Fitting a minibinder to the helices and loops of an AraC/XylS-type domain

This site poses a problem of mixed chemistry. Nonpolar side chains and a tryptophan lie close to acidic and other polar groups, so a binder has to cover greasy surface without stranding a charge or a hydrogen-bonding group away from water. The target was a bacterial HTH araC/xylS-type domain-containing protein, and the binder was a helical miniprotein of 78 residues.

Target sequence: MDGIAIGTDVVGEGKGAGRHPDSKLDGQAPTPTSGLPQARLQRVTQHIQSNLHRGLPLAELSAVVNMSPYHFARLFKRSTSVPPHRFVVRQRIDAAATLLTDPEWSIQAIAKAVGFRRASHFTNTFRRITGATPSVYRNRRRGK

Starting binder: MEELSPEKRRRFRVLDRFFRKAAERAREIKATGKASEEEVRELKEEIRMGLILMNILLMEGEQERYAGYRRELEAFLQ

Predicted structure:
């Protein structure tokens, strides 16, 4: 491995010497990163928060920050500790919890408003994340 | 007004109530200086959720109804 880079801890250029293919593609070596740059994280987080009512496929989110979907998903998880899909779902459930404080909103209307196509999926997801069904959660909030 | 669906009326009503309450609390805090840092932080989180709900519930043109609240409350977030 001693290709010797400038600074030099990893992979030099051009010697493909012999071995497992994971240590020497210097111009192609993985770049260590700690996550998305702050500006890019803010851009995609803002995009998610402005569009929770509709589908947010991974390809759309990654395009907001000009990355491939796979690379984006890995860096997003490093920055936020959760994959993009789970982040979107958490944001939807938080918005739903706020809407549940209004008794005139049916559970089905809330589910649709925050981007769920099926009320049963919303109910199961809400319970998994908050520990209570939307109906139970609403009743606890009315009691305070 | 008469052409608003019941669903659209519910959306405006929840946002009207939310922004009115948040603005009243923010003005009270600015006028009296009486609020803990935790209370201010909680209000800021509520304001951010209200802005998110506005984006979820309303089309861009409909959001103009809340332009004054948005300006006032975004200034409070600063």

All structures and outcomes here were predicted by a model, and none was measured in an experiment.

At the start, the binder's first helix lay against target T98 and the loop carrying D102, E104 and W105. Its second helix reached from target Q49, S50 and L52 across D94, A95, T98 and L99 to W105. Each mutant was made from, and compared with, the best design so far, which I call the reference.

The first mutant combined L53P and I56M in the second helix. Binder L53 had packed against target A95, T98 and L99, and I56 against target L52. The pair underperformed badly in silico, and the model could not place the binder with confidence. Proline lacks a backbone NH and probably disturbed the helix, although the two effects could not be separated here.

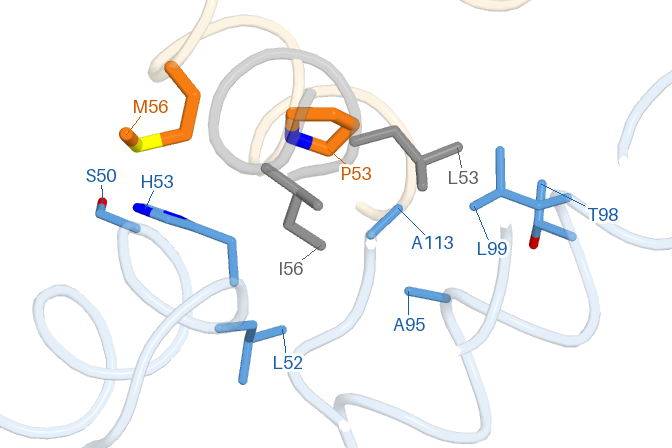
L53P and I56M laid onto the earlier pose near target L52, A95, T98 and L99, with old side chains gray, new ones orange and target residues blue. Each close-up shows one of several predicted models, with close polar atoms joined by dashes; the text goes by what most predictions agree on, which may be fewer bonds.

F18H and E45Y came next. Binder F18 had rested on target T98, while E45 had no lasting contact with the target. Predicted binding was greatly improved, and both replacements entered the reference. H18 only grazed T98, but Y45 packed against target D94 and hydrogen bonded to it. Binder R10 also gained a backbone hydrogen bond to W105, and V14 reached L99. Trading an acid for a hydrogen bond donor near D94 made chemical sense, but neither replacement was tested alone.

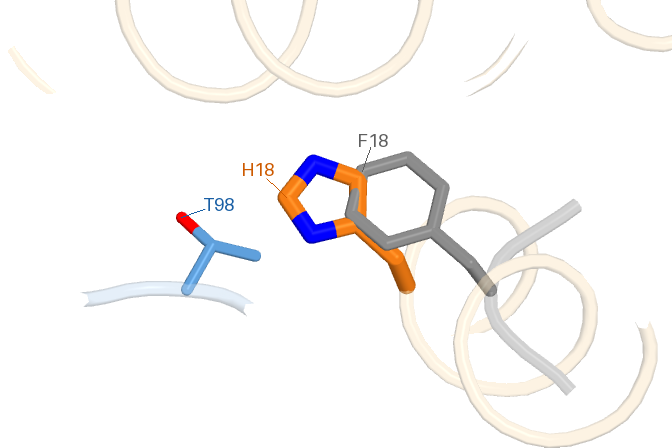
F18H beside target T98.

R11N shortened a first-helix residue that had lain against target W105. The calculation strongly disfavored it. Asparagine hardly reached the indole, and the R10 backbone hydrogen bond and the V14 contact with L99 both disappeared. A longer side chain may have been needed to seat this end of the helix.

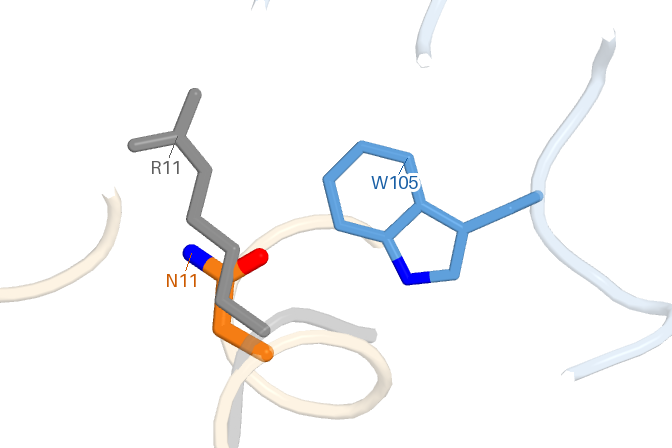
R11N beside target W105.

G61E added an acid in the binder's third helix, where glycine had made no steady contact with the target. Predicted binding was essentially unchanged, and the reference kept glycine. The glutamate found no partner either, presumably because it lay outside the interface.

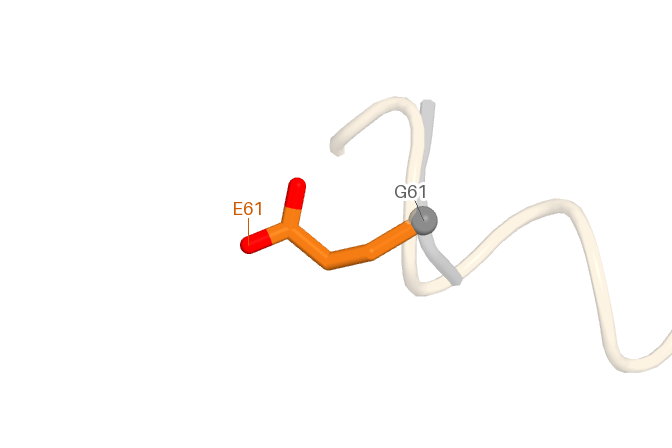
G61E, with no target residue close enough to be drawn.

H18W put a larger ring where the binder's histidine had just brushed target T98. This mutant fell far short of the reference in silico and had no reliable bound pose. Phenylalanine and histidine had both been accommodated, so the fused rings of tryptophan may have been too bulky.

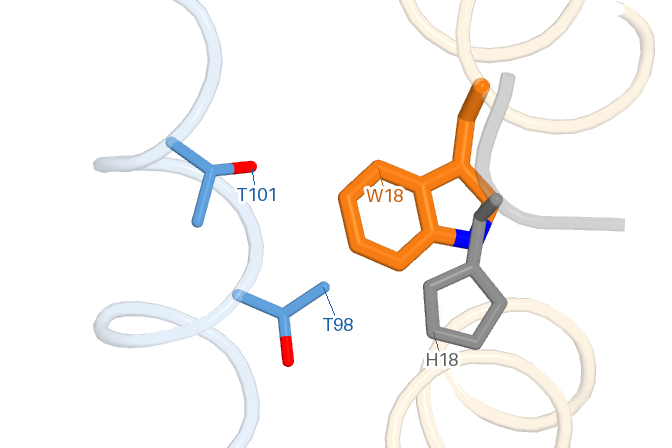
H18W near target T98 and T101.

I56M was then tried alone, replacing the isoleucine that sat on target L52. Predicted binding was sharply reduced. Methionine kept that contact and added target V114, but the binder lost the R10 backbone hydrogen bond to W105 and the V14 contact with D102. A longer, more flexible side chain may have shifted the binder enough to loosen the other end of the site.

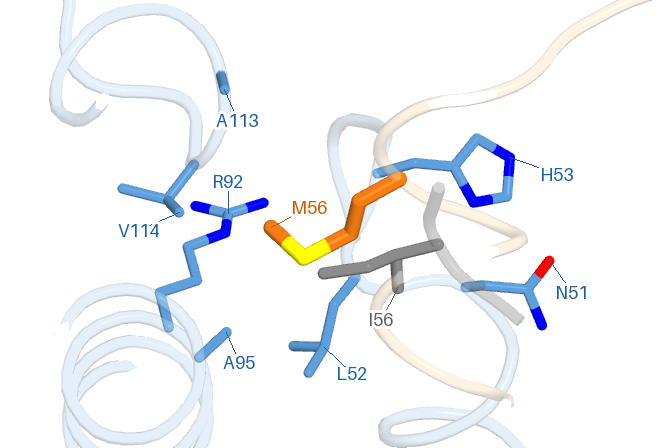
I56M among target L52, H53, A113 and V114.

M49Q exchanged a binder methionine that had packed on target D94, A95 and T98 for an amide of similar length. It outperformed the reference in silico and was carried forward. Glutamine touched the same residues only lightly, so the contacts did not explain the gain. Possibly a neutral polar tip suited the surroundings of an aspartate and a threonine better than a thioether did.

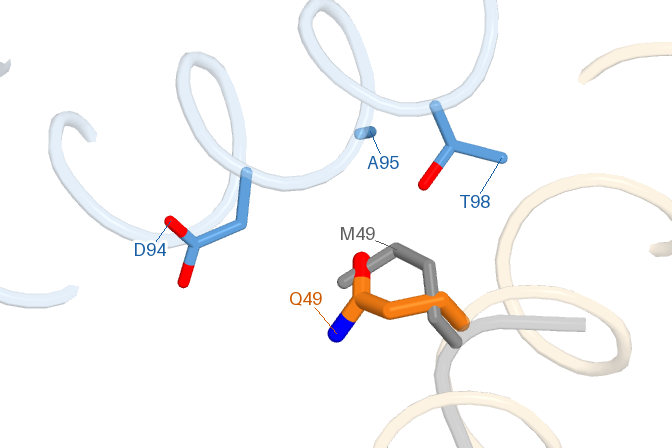
M49Q against target D94, A95 and T98.

I52H and L53M changed neighbors in the second helix. Binder I52 had packed on target Q49, and L53 on target A95, T98 and L99. The calculation disfavored the pair by a wide margin and gave no trustworthy pose. Losing the shape of either branched aliphatic side chain could have spoiled the fit, and the blame could not be divided.

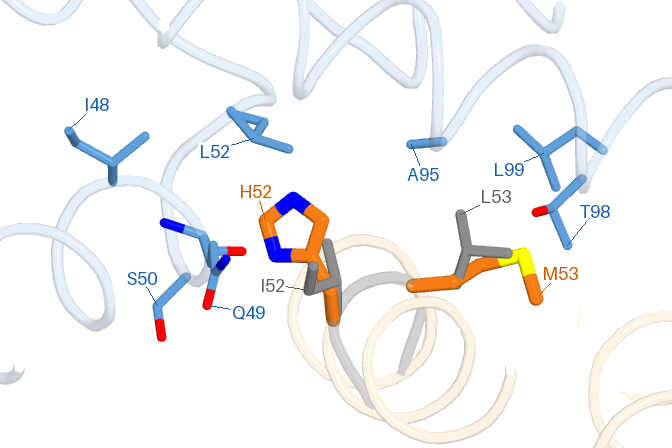
I52H and L53M laid onto the earlier pose near target Q49, A95, T98 and L99.

N55S trimmed a binder asparagine that had packed against target S50 and hydrogen bonded to it. Predicted binding stayed about level, and asparagine was retained. Serine kept the packing without the hydrogen bond, while binder I56 gained contact with S50. That bond was probably worth little, as is common where water can take its place.

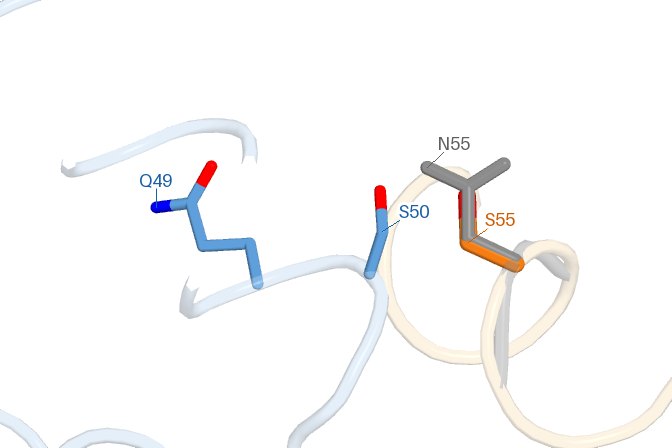
N55S near target Q49 and S50, with the old binder laid onto the new pose.

R13P replaced a binder arginine that had formed salt bridges with target D102 and E104 and packed on E104. The mutant underperformed heavily in silico. Proline made no stable contact, and binder V14 lost its packing on W105. The lost charge pairing and a distorted first helix were both plausible causes.

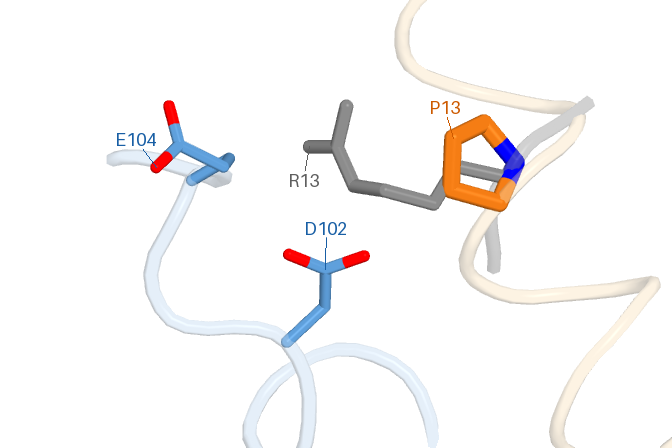
R13P near target D102 and E104.

R10Q was paired with Y45R. Binder R10 had packed on target E104 and W105, with a backbone hydrogen bond to W105, and Y45 had packed on and hydrogen bonded to D94. Predicted binding dropped steeply. Q10 kept its packing and bonded to the E104 backbone instead, and binder R13 stopped packing on E104. R45 made no steady contact despite being opposite in charge to D94. Losing the tyrosine was a reasonable suspect, though it was not isolated.

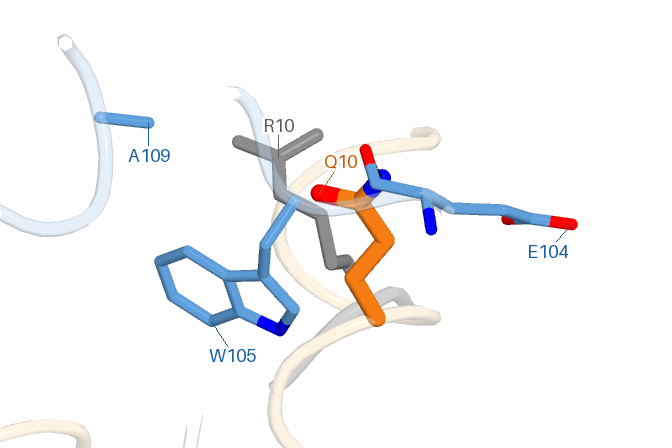
R10Q near target E104, W105 and A109.

V14F enlarged a first-helix residue that had touched target L99, D102 and W105. The calculation favored it, and it became the new reference. The ring lay on T98, L99 and D102, probably covering the nonpolar patch more fully than valine had. Binder Q49 now packed on T98 and hydrogen bonded to the A95 backbone, and I56 reached S50. The gain came even though binder R13 lost its D102 salt bridge and E104 packing, and N55 lost its hydrogen bond to S50.

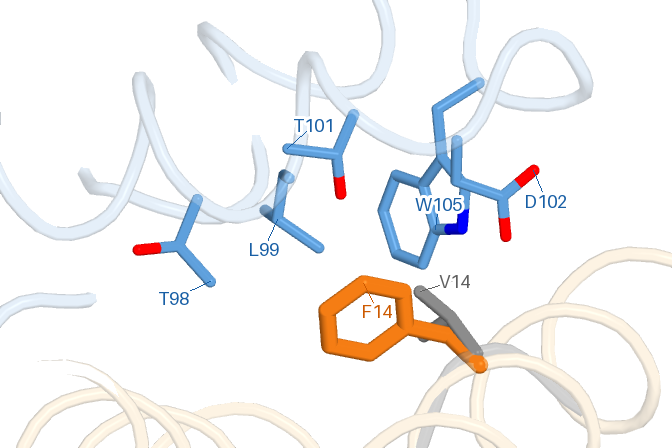
V14F among target T98, L99, D102 and W105, with the old binder laid onto the new pose.

R10N removed a positive charge from a binder residue that had packed on target E104 and W105. The calculation showed no clear preference, so arginine stayed. Asparagine touched only W105, while binder R13 moved its salt bridge from E104 to D102 and resumed packing on E104. The charge at position 10 appeared dispensable, perhaps because R13 still paired with the acidic loop.

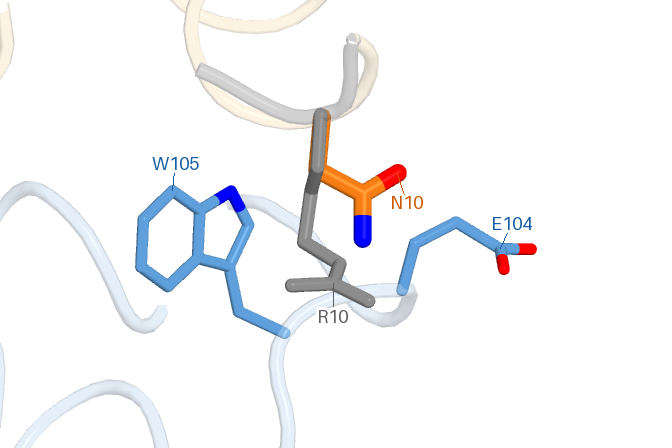
R10N beside target E104 and W105.

R11E reversed the charge of the binder arginine lying on target W105. Predicted binding was about the same, and the replacement was not adopted. Glutamate still packed on the indole. Together with R11N, tested in an earlier reference, this suggested that reach mattered more than charge, since glutamate has one more methylene than asparagine.

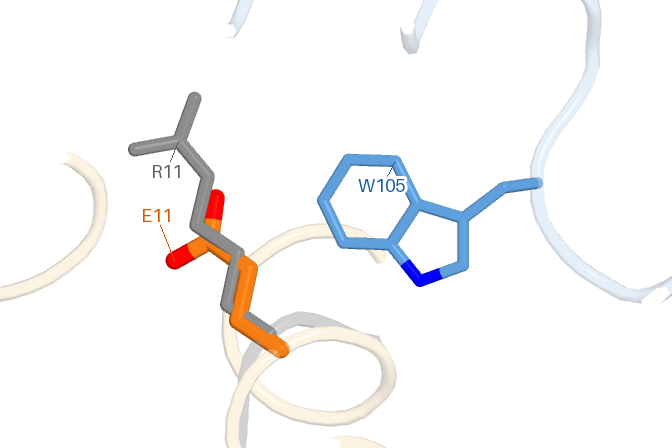
R11E beside target W105.

Q49R replaced the binder glutamine that had packed on target D94 and T98 and hydrogen bonded to the A95 backbone. It was strongly disfavored by the calculation. Arginine kept the packing and formed a salt bridge with D94, but the backbone bond vanished and binder I56 lost contact with V114. Methionine and glutamine had both fitted here, so the longer, charged side chain probably cost more in fit than the ion pair returned.

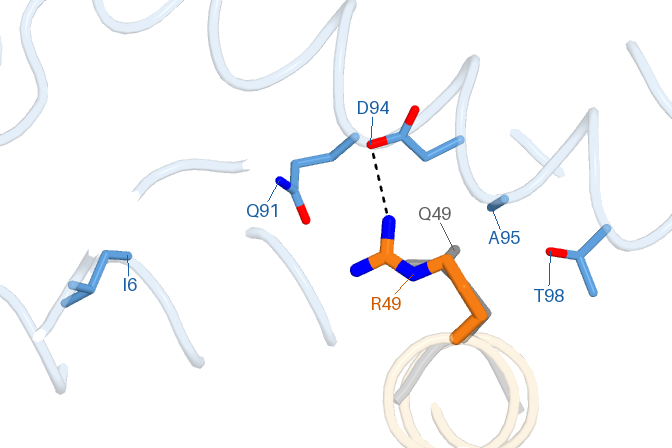
Q49R near target D94, A95 and T98.

L57R put a charge on the second-helix residue that had packed against target W105. Predicted binding was greatly reduced, with no dependable pose. Arginine can stack on tryptophan, but this position apparently needed a nonpolar side chain, perhaps because a charge would have been partly buried.

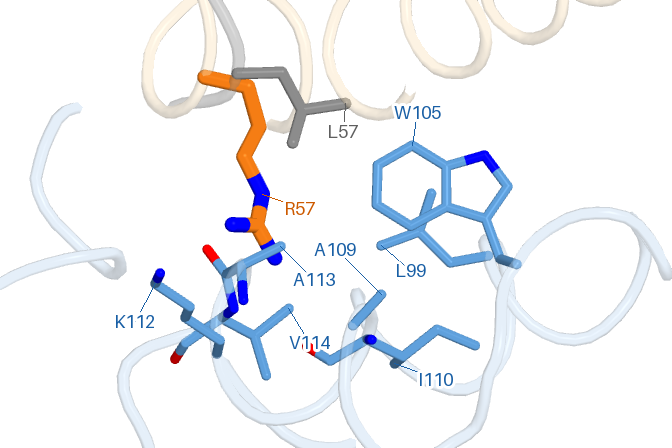
L57R laid onto the earlier pose near target L99, W105, I110 and A113.

F14M and L57A were made together. Binder F14 had covered target T98, L99 and D102, and L57 had rested on W105. The mutant did far worse in silico, and its placement was uncertain. Giving up a rigid ring and most of a leucine probably thinned the hydrophobic contact, though their separate costs remained unknown.

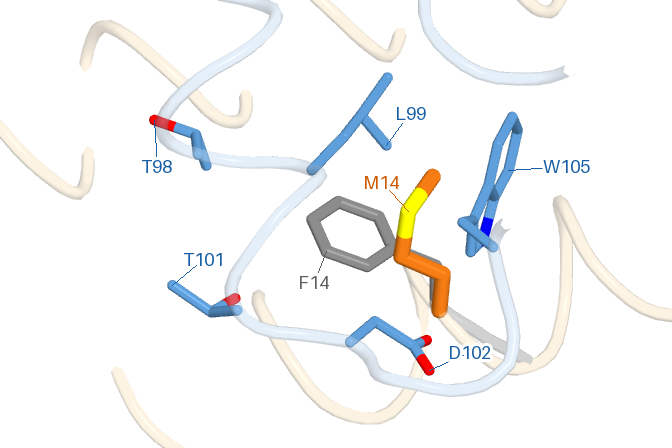
F14M laid onto the earlier pose near target T98, L99, D102 and W105.

Another mutant joined R11P with Q49E. Binder R11 had packed on target W105, and binder Q49 had packed on D94 and T98 while bonding to the A95 backbone. The calculation came down heavily against it. Both new residues kept those contacts, but E49 put a negative charge close to D94. That repulsion, a proline in the first helix, or both could have been responsible.

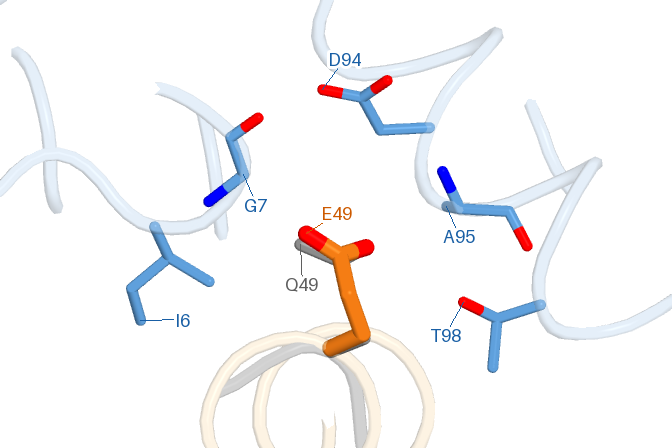
Q49E near target D94, A95 and T98.

I52L swapped the binder isoleucine that had packed on target Q49 for its isomer. The mutant underperformed by a large margin in silico. Leucine touched target Q49 and L52, but binder I56 lost S50 and H53, and binder Q49 shifted its hydrogen bond from the A95 backbone to T98. Moving the branch point seemed enough to unsettle the second helix's fit.

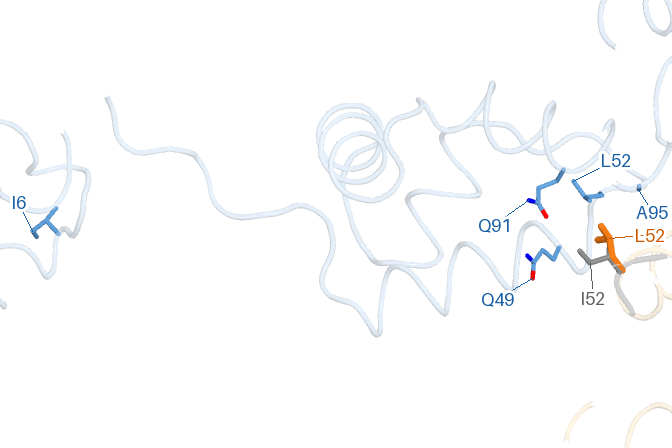
I52L near target Q49, L52 and A95.

The best design overall was the V14F mutant, which also carried F18H, E45Y and M49Q. It far outperformed the start in silico, with a confidently modelled interface. In that model, binder Y45 packed on target I6 rather than D94.

Final binder: MEELSPEKRRRFRFLDRHFRKAAERAREIKATGKASEEEVRELKYEIRQGLILMNILLMEGEQERYAGYRRELEAFLQ

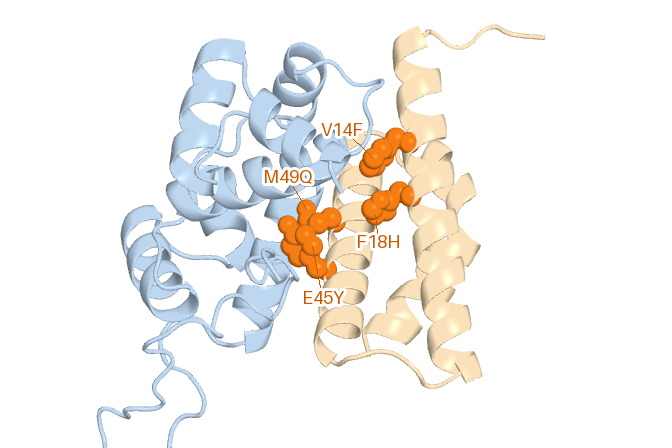
The whole final complex, with the target pale blue, the binder pale orange and side chains that differ from the start as orange spheres.

For this target, the predictions favored a closely fitted hydrophobic center: phenylalanine at binder position 14 over target T98 and L99, leucine at 53 on A95, T98 and L99, and leucine at 57 on W105. Isoleucine was preferred at binder positions 52 and 56, facing the target's stretch from Q49 to H53, where even conservative replacements were costly.

Around that center, they favored neutral glutamine at binder position 49 beside target D94 and A95, arginine at 13 facing the acidic loop, and a side chain at 11 long enough to lie on W105, with either charge. Histidine at 18 and tyrosine at 45 were supported only as a pair. Positions 10, 55 and 61 tolerated the single replacements tried.

The calculations argued against proline in the contact helices, tryptophan at 18, and arginine at 49 or 57, with weaker evidence against an acid next to D94. An added contact or salt bridge did not improve predicted binding when the binder's existing fit was disturbed to make it.